Q: The target is a YCII-related domain-containing protein from Agrococcus.

Target sequence: MAKYLVLTYGDEPAWASMPPEEERRLMAGHRAFAEAAGGAILDTGELEPPSAVVTLRGPAGGEPSATAGPLADNGATLGGYYLLEAAGLDEAKALASLLHESRAGHGGVEIRPVAGG

Starting binder: SALGLLSEEEVDKQLAAMRAALDILEDPETDEEGRRRIAEEQYERAEKIKGQESVPLHKRIDAAFFIRYYKRLKALKEQ

The two are predicted to dock like this:
């Protein structure tokens, strides 16, 4: 068994205007993922909007500075995470493919193997 | 258990009821008062399940997404 960090992303404009039928698909996808993964979900969280994020950066060996907002702004907003235990990447991919974010046309799902696992 | 904690059987029955209620909530023929009453009842059930730490995490996830769905429907009605 290994651990995977499953990260769900979306676009804030698409989230703000999401029609009810897409909201139902979002709900159904997360339900299907949760039912299929069951106890293999070790932790999960819904994240606050980008406006609540603080980034710390600074030069090597120097003092960090705090700035508002995420470090990277590439048009995708991290909305939530699952810490998933799975037999391997193929199983983690199969489970994560149940999430609406993997096929929404905006955002996406990252599956990051956790080192040392 | 009688005053605040749901049994495993009660949780499963309430999750099933929430899923069954979605068709009623989205039916254009359902009147507004009936829709509101059903949504509020299911919202209260979902909040209780989400907050009960003894409920397995995957079942609390199900309840959390129903809460999101209910809030979205309410926001659209107030536009």

All structures and outcomes here are computed predictions, not measurements.

Does Y69K leave the binder's affinity intact?

A: No, predicted affinity drops. Binder Tyr69, on helix 3, lies against target Glu23, Arg24 and Met27. With lysine, no reliable binding arrangement emerges, perhaps because a slender, charged chain cannot replace the ring's broad surface.

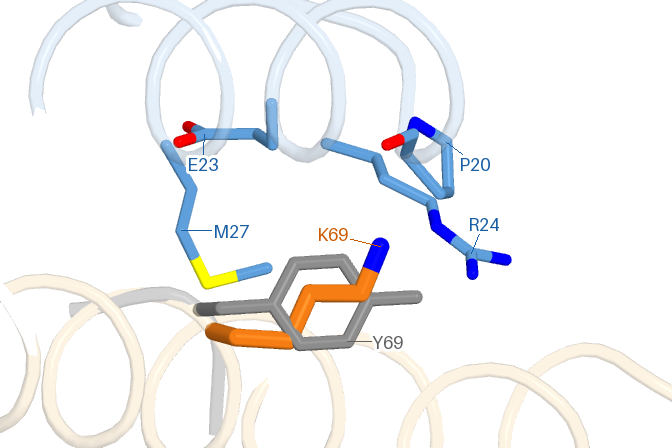
Y69K overlaid on the earlier pose, with the old side chain gray, the new one orange, and target Pro20, Glu23, Arg24 and Met27 blue. Each close-up shows one of several predicted models, with close polar atoms joined by dashes; the discussion ignores those that don't recur across predictions.

Q: Is R19L beneficial, detrimental or neutral?

A: Neutral, as modelled. Binder Arg19, on helix 1, touches the like-charged target Arg31, whereas leucine meets target Met27. The binder shifts and its Glu26 loses a salt bridge to target Arg24, possibly offsetting the relief from repulsion. The starting design remains the baseline.

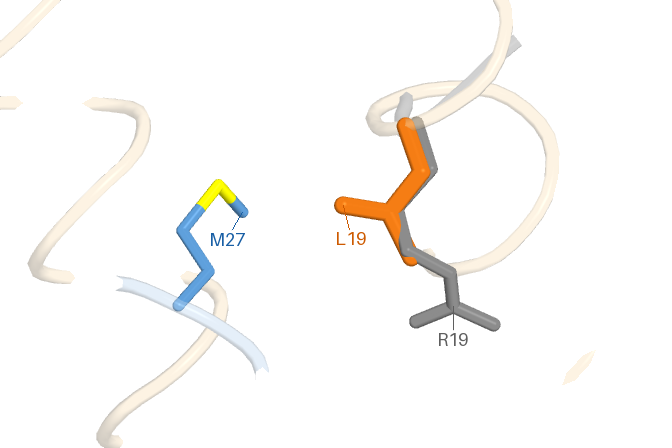
R19L beside target Met27, with the old binder overlaid on the new pose.

Q: How does the I61F mutant fare against the baseline?

A: It is predicted to fare worse. Binder Ile61, on helix 3, nestles among target Ala34, Ile41, Thr44 and Tyr82. Phenylalanine leaves the docking uncertain and may be too bulky for that space.

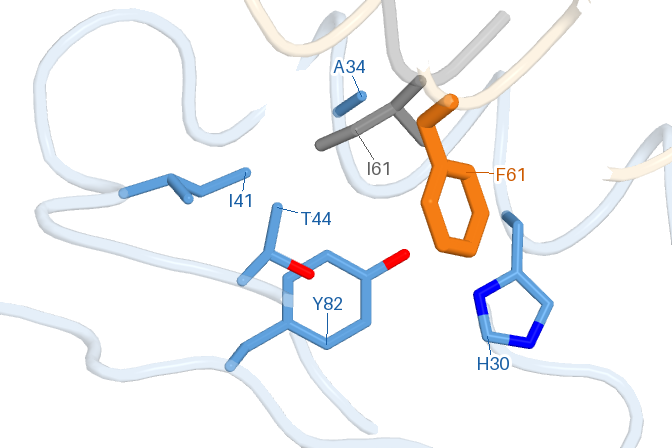
I61F with target His30, Ala34, Ile41, Thr44 and Tyr82.

Q: Gain, loss or no change from E26Q+L73E?

A: A predicted loss, with no dependable placement of the binder. The swaps remove the charge that binder Glu26 pairs with target Arg24, and add one where binder Leu73, on helix 3, touches the nonpolar target Pro20. Either could be responsible.

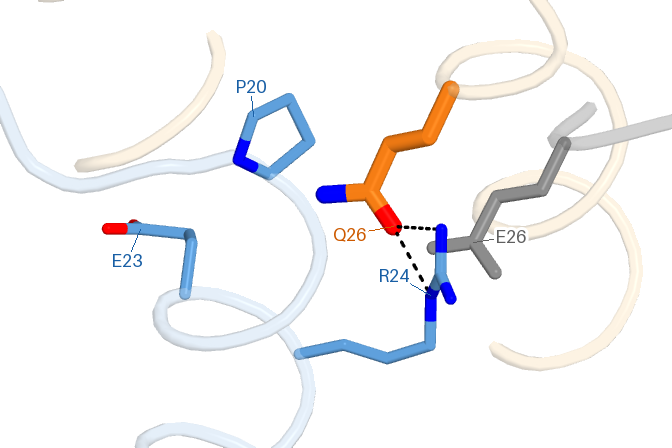
E26Q with target Pro20, Glu23 and Arg24.

Q: Does I61L compromise recognition of the target?

A: Yes, predicted recognition suffers, and the mutant's position is unclear. Leucine matches isoleucine in size but branches farther from the backbone, so the patch around target Ala34 and Tyr82 seems to select for shape as well as hydrophobicity.

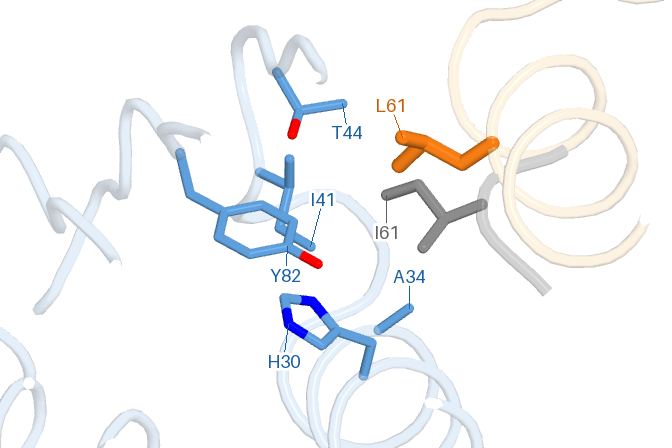
I61L with target His30, Ala34, Ile41, Thr44 and Tyr82.

Q: Is Y69W an improvement over the baseline?

A: No, it's predicted to be on par. Tryptophan keeps tyrosine's contacts with target Glu23 and Met27 but not Arg24, while binder Arg72 gains a hydrogen bond to the backbone of target Trp15. Another aromatic ring apparently serves here, but the swap is not kept.

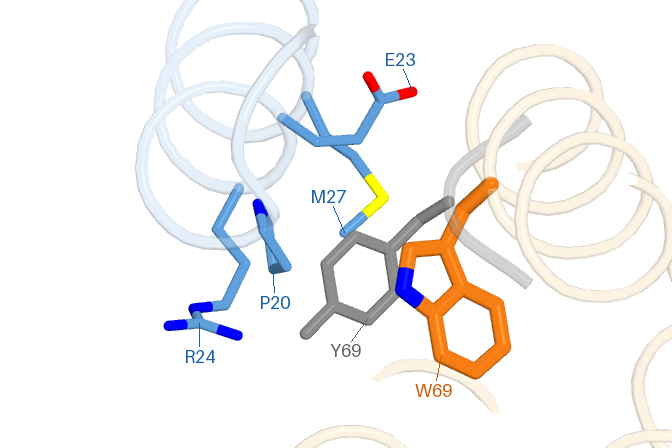
Y69W with target Pro20, Glu23, Arg24 and Met27.

Q: Does L57V+H58I leave affinity intact?

A: No, computed affinity falls, and no clear docking remains. On binder helix 3, Leu57 rests against target Ile41, Asp43 and Thr44, and its neighbour His58 against target Ala34 and Gly38. The beta-branched replacements may fit poorly or weaken the helix, but their effects cannot be separated.

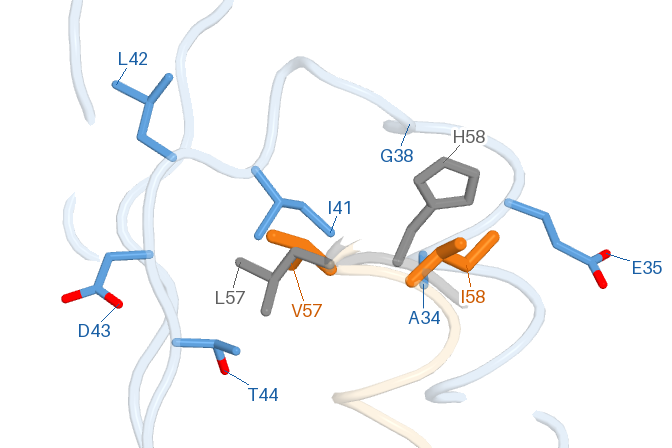
L57V+H58I with target residues including Ala34, Gly38, Ile41, Asp43 and Thr44.

Q: Which label suits E26Q+D62E: beneficial, detrimental or neutral?

A: Beneficial in the prediction, so this becomes the baseline. On helix 3, binder Asp62 touches target Arg31 but sits near the like-charged target Glu35. The longer Glu62 forms a salt bridge with that arginine. The binder shifts, and its residue 26 trades target Arg24 for Pro20. The new bridge plausibly helps, though neither swap is tested alone.

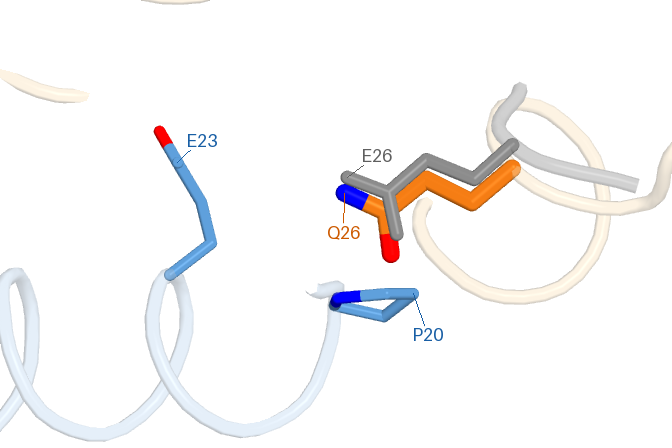
E26Q near target Pro20 and Glu23, with the old binder overlaid on the new pose.

Q: How does Y69L compare with this baseline?

A: It fares far worse, as modelled. Binder Tyr69 covers target Glu23 and Met27, and with leucine the binder cannot be placed reliably. Given the lysine and tryptophan results, a broad ring seems to matter more than hydrophobicity alone.

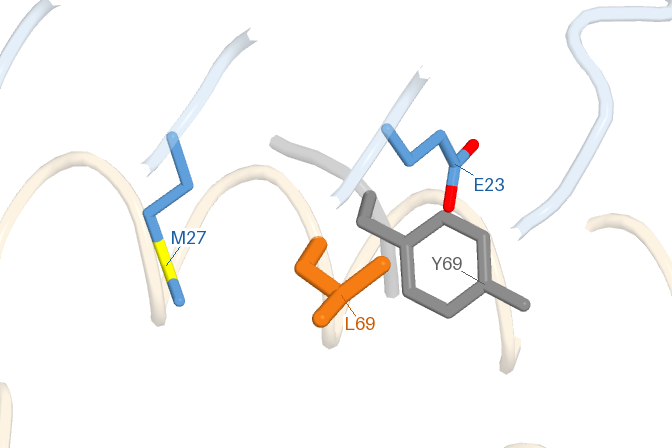
Y69L with target Glu23 and Met27.

Q: Gain, loss or no change from R68M+Y69T?

A: A large predicted loss, leaving the complex ill-defined. Methionine cannot reproduce the salt bridge from binder Arg68, on helix 3, to target Glu46, and threonine offers little of the ring surface that covers target Glu23 and Met27. Both may contribute.

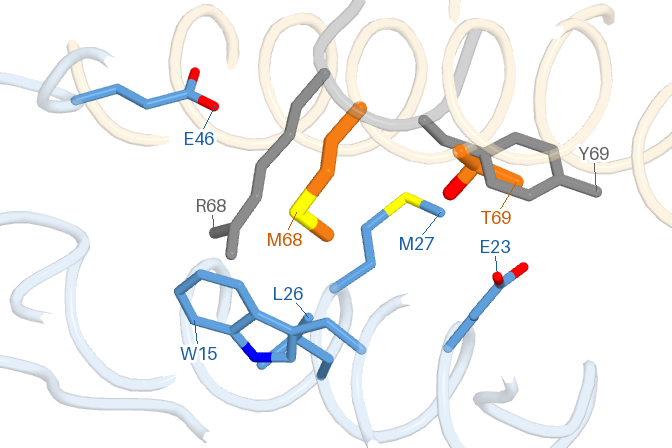
R68M+Y69T with target Trp15, Glu23, Leu26, Met27 and Glu46.

Q: Does F66Y compromise recognition?

A: Yes, predicted recognition is severely compromised. Binder Phe66, on helix 3, leans on target Met27, while the mutant has no convincing bound position. Tyrosine adds only a hydroxyl, which may be costly to bury in this nonpolar contact.

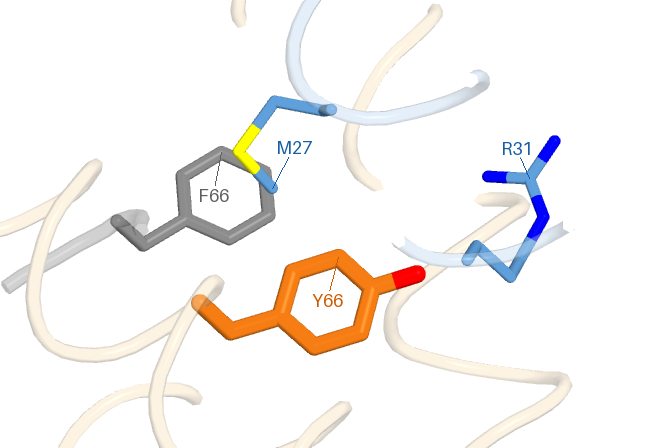
F66Y with target Met27 and Arg31.

Q: Is H58Y an improvement over the baseline?

A: Yes, a predicted improvement, and it is carried forward. Binder Tyr58 touches target Arg31, Ala34 and Glu35, just as histidine does, and binder Gln26 gains a hydrogen bond to the backbone of target Pro20. The larger ring may cover its patch more fully, though the unchanged partners leave the cause open.

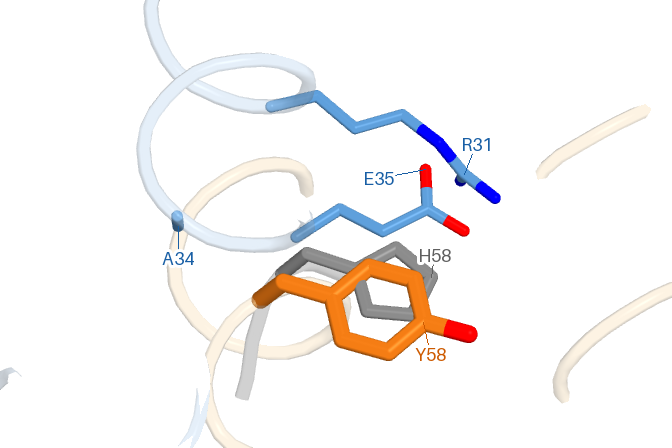
H58Y with target Arg31, Ala34 and Glu35.

Q: Does I61E+E62A leave affinity intact?

A: No, predicted affinity drops sharply, with no trustworthy docking. Glutamate puts a charge where binder Ile61 meets target His30 and Tyr82, and alanine removes binder Glu62's salt bridge to target Arg31. Burying that charge may be costly, but the blame cannot be apportioned.

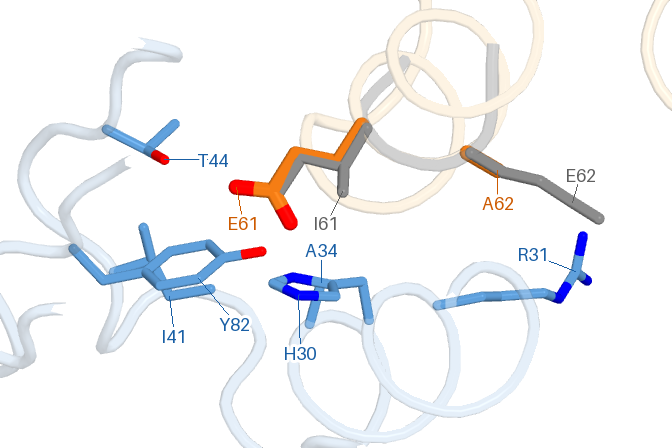
I61E+E62A overlaid on the earlier pose, with target His30, Arg31, Ala34, Ile41, Thr44 and Tyr82.

Q: Beneficial, detrimental or neutral for Y58H+E62P?

A: Beneficial, as computed, and both swaps enter the baseline. The restored binder His58 touches target Gly38 instead of tyrosine's partners. Binder Pro62 sits against target Arg31 and Ala34, without glutamate's salt bridge. Proline is often tolerated near the start of a helix and may fit compactly here, though its effect is not isolated.

Contacts on helix 1 change too. Binder Arg19 pairs with target Glu35, and the backbone of binder Leu25 hydrogen-bonds to target Arg24. That arginine parts from binder Leu22 and Asp23, and binder Gln26 loses its bond to target Pro20.

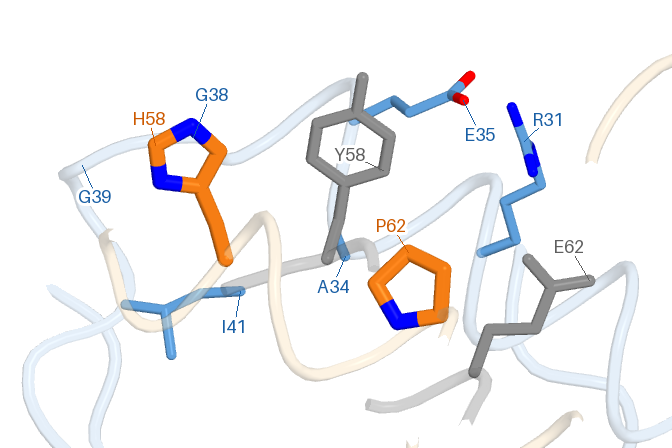
Y58H+E62P with target Arg31, Ala34, Glu35, Gly38, Gly39 and Ile41.

Q: How does L73M fare against the baseline?

A: Far worse, by prediction. Binder Leu73 rests on target Pro20, whereas methionine finds no lasting partner. Binder Asp23, Leu25 and Gln26 gain contacts with target Arg31, Met27 and Ala28, respectively. However, the binder loses its Arg19 salt bridge, its Leu25 backbone bond and its Pro62 contact with target Arg31. Flexible methionine may anchor this end of the helix less well.

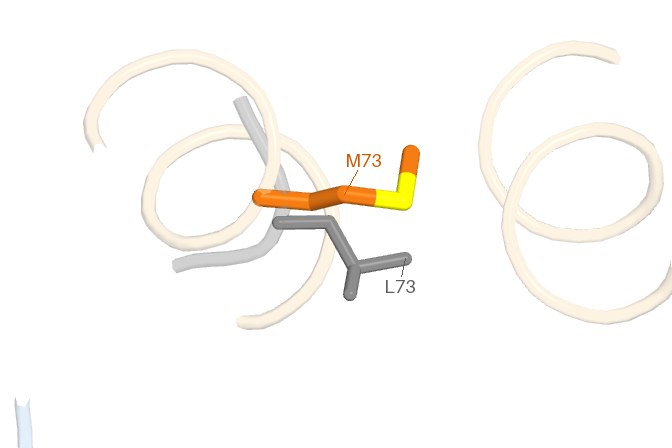
L73M with the old binder overlaid on the new pose and no target residue near enough to draw.

Q: Gain, loss or no change from L76R?

A: A predicted gain, and the swap is kept. On helix 3, binder Arg76 touches target Pro20 as leucine does, presumably through its hydrocarbon stem. Binder Asp23 forms a salt bridge with target Arg31, and binder Leu25 and Gln26 reach target Met27 and Ala28. Binder Arg19 leaves both the like-charged target Arg31 and its salt-bridge partner, target Glu35. The same new contacts appear with L73M, so they alone do not explain the gain.

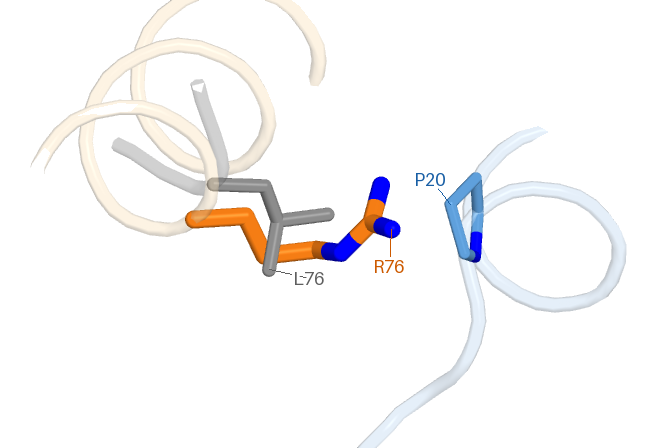
L76R with target Pro20.

Q: Which design is best overall?

A: The one carrying E26Q+D62P+L76R relative to the start. It is predicted to bind far better than the starting design, with a confidently modelled interface.

Final binder: SALGLLSEEEVDKQLAAMRAALDILQDPETDEEGRRRIAEEQYERAEKIKGQESVPLHKRIPAAFFIRYYKRLKARKEQ

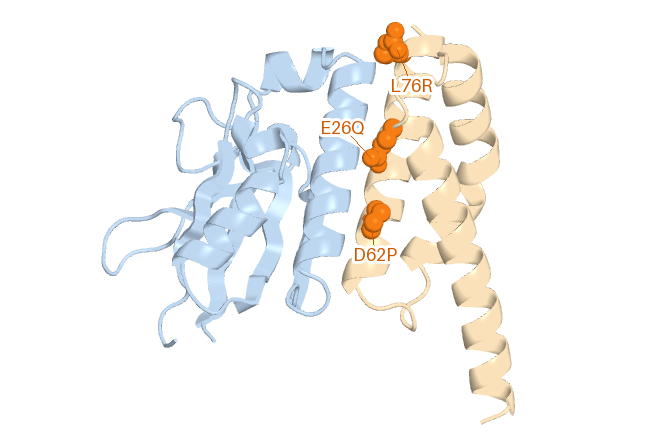
The final complex, with the target pale blue, the binder pale orange and side chains that differ from the start as orange spheres.

Q: What does this target want from a binder?

A: The predictions favor a closely fitted nonpolar face on helix 3. Binder Ile61 sits among target Ala34, Ile41, Thr44 and Tyr82, with binder Leu57 and His58 alongside. Binder Phe65, Phe66 and Tyr69 gather around target Met27, and tryptophan is tolerated at 69. Binder Leu73 and Arg76 cover target Pro20.

Complementary charges border that face. Binder Arg68 pairs with target Glu23 and Glu46, and binder Arg72 with target Glu23, while binder Asp23 and Glu32 pair with target Arg31 and Arg24, respectively. Binder positions 58 and 62 allow some variety: improved designs carry histidine or tyrosine at the former and glutamate or proline at the latter.

The predictions disfavor losing the binder's ring at 69, reshaping its Ile61, adding a hydroxyl at 66 or placing methionine at 73. Evidence against changing binder Leu57 or Arg68, or putting an acid at 61 or 73, comes only from paired swaps. Along this face, even a chemically conservative swap can carry a large predicted cost.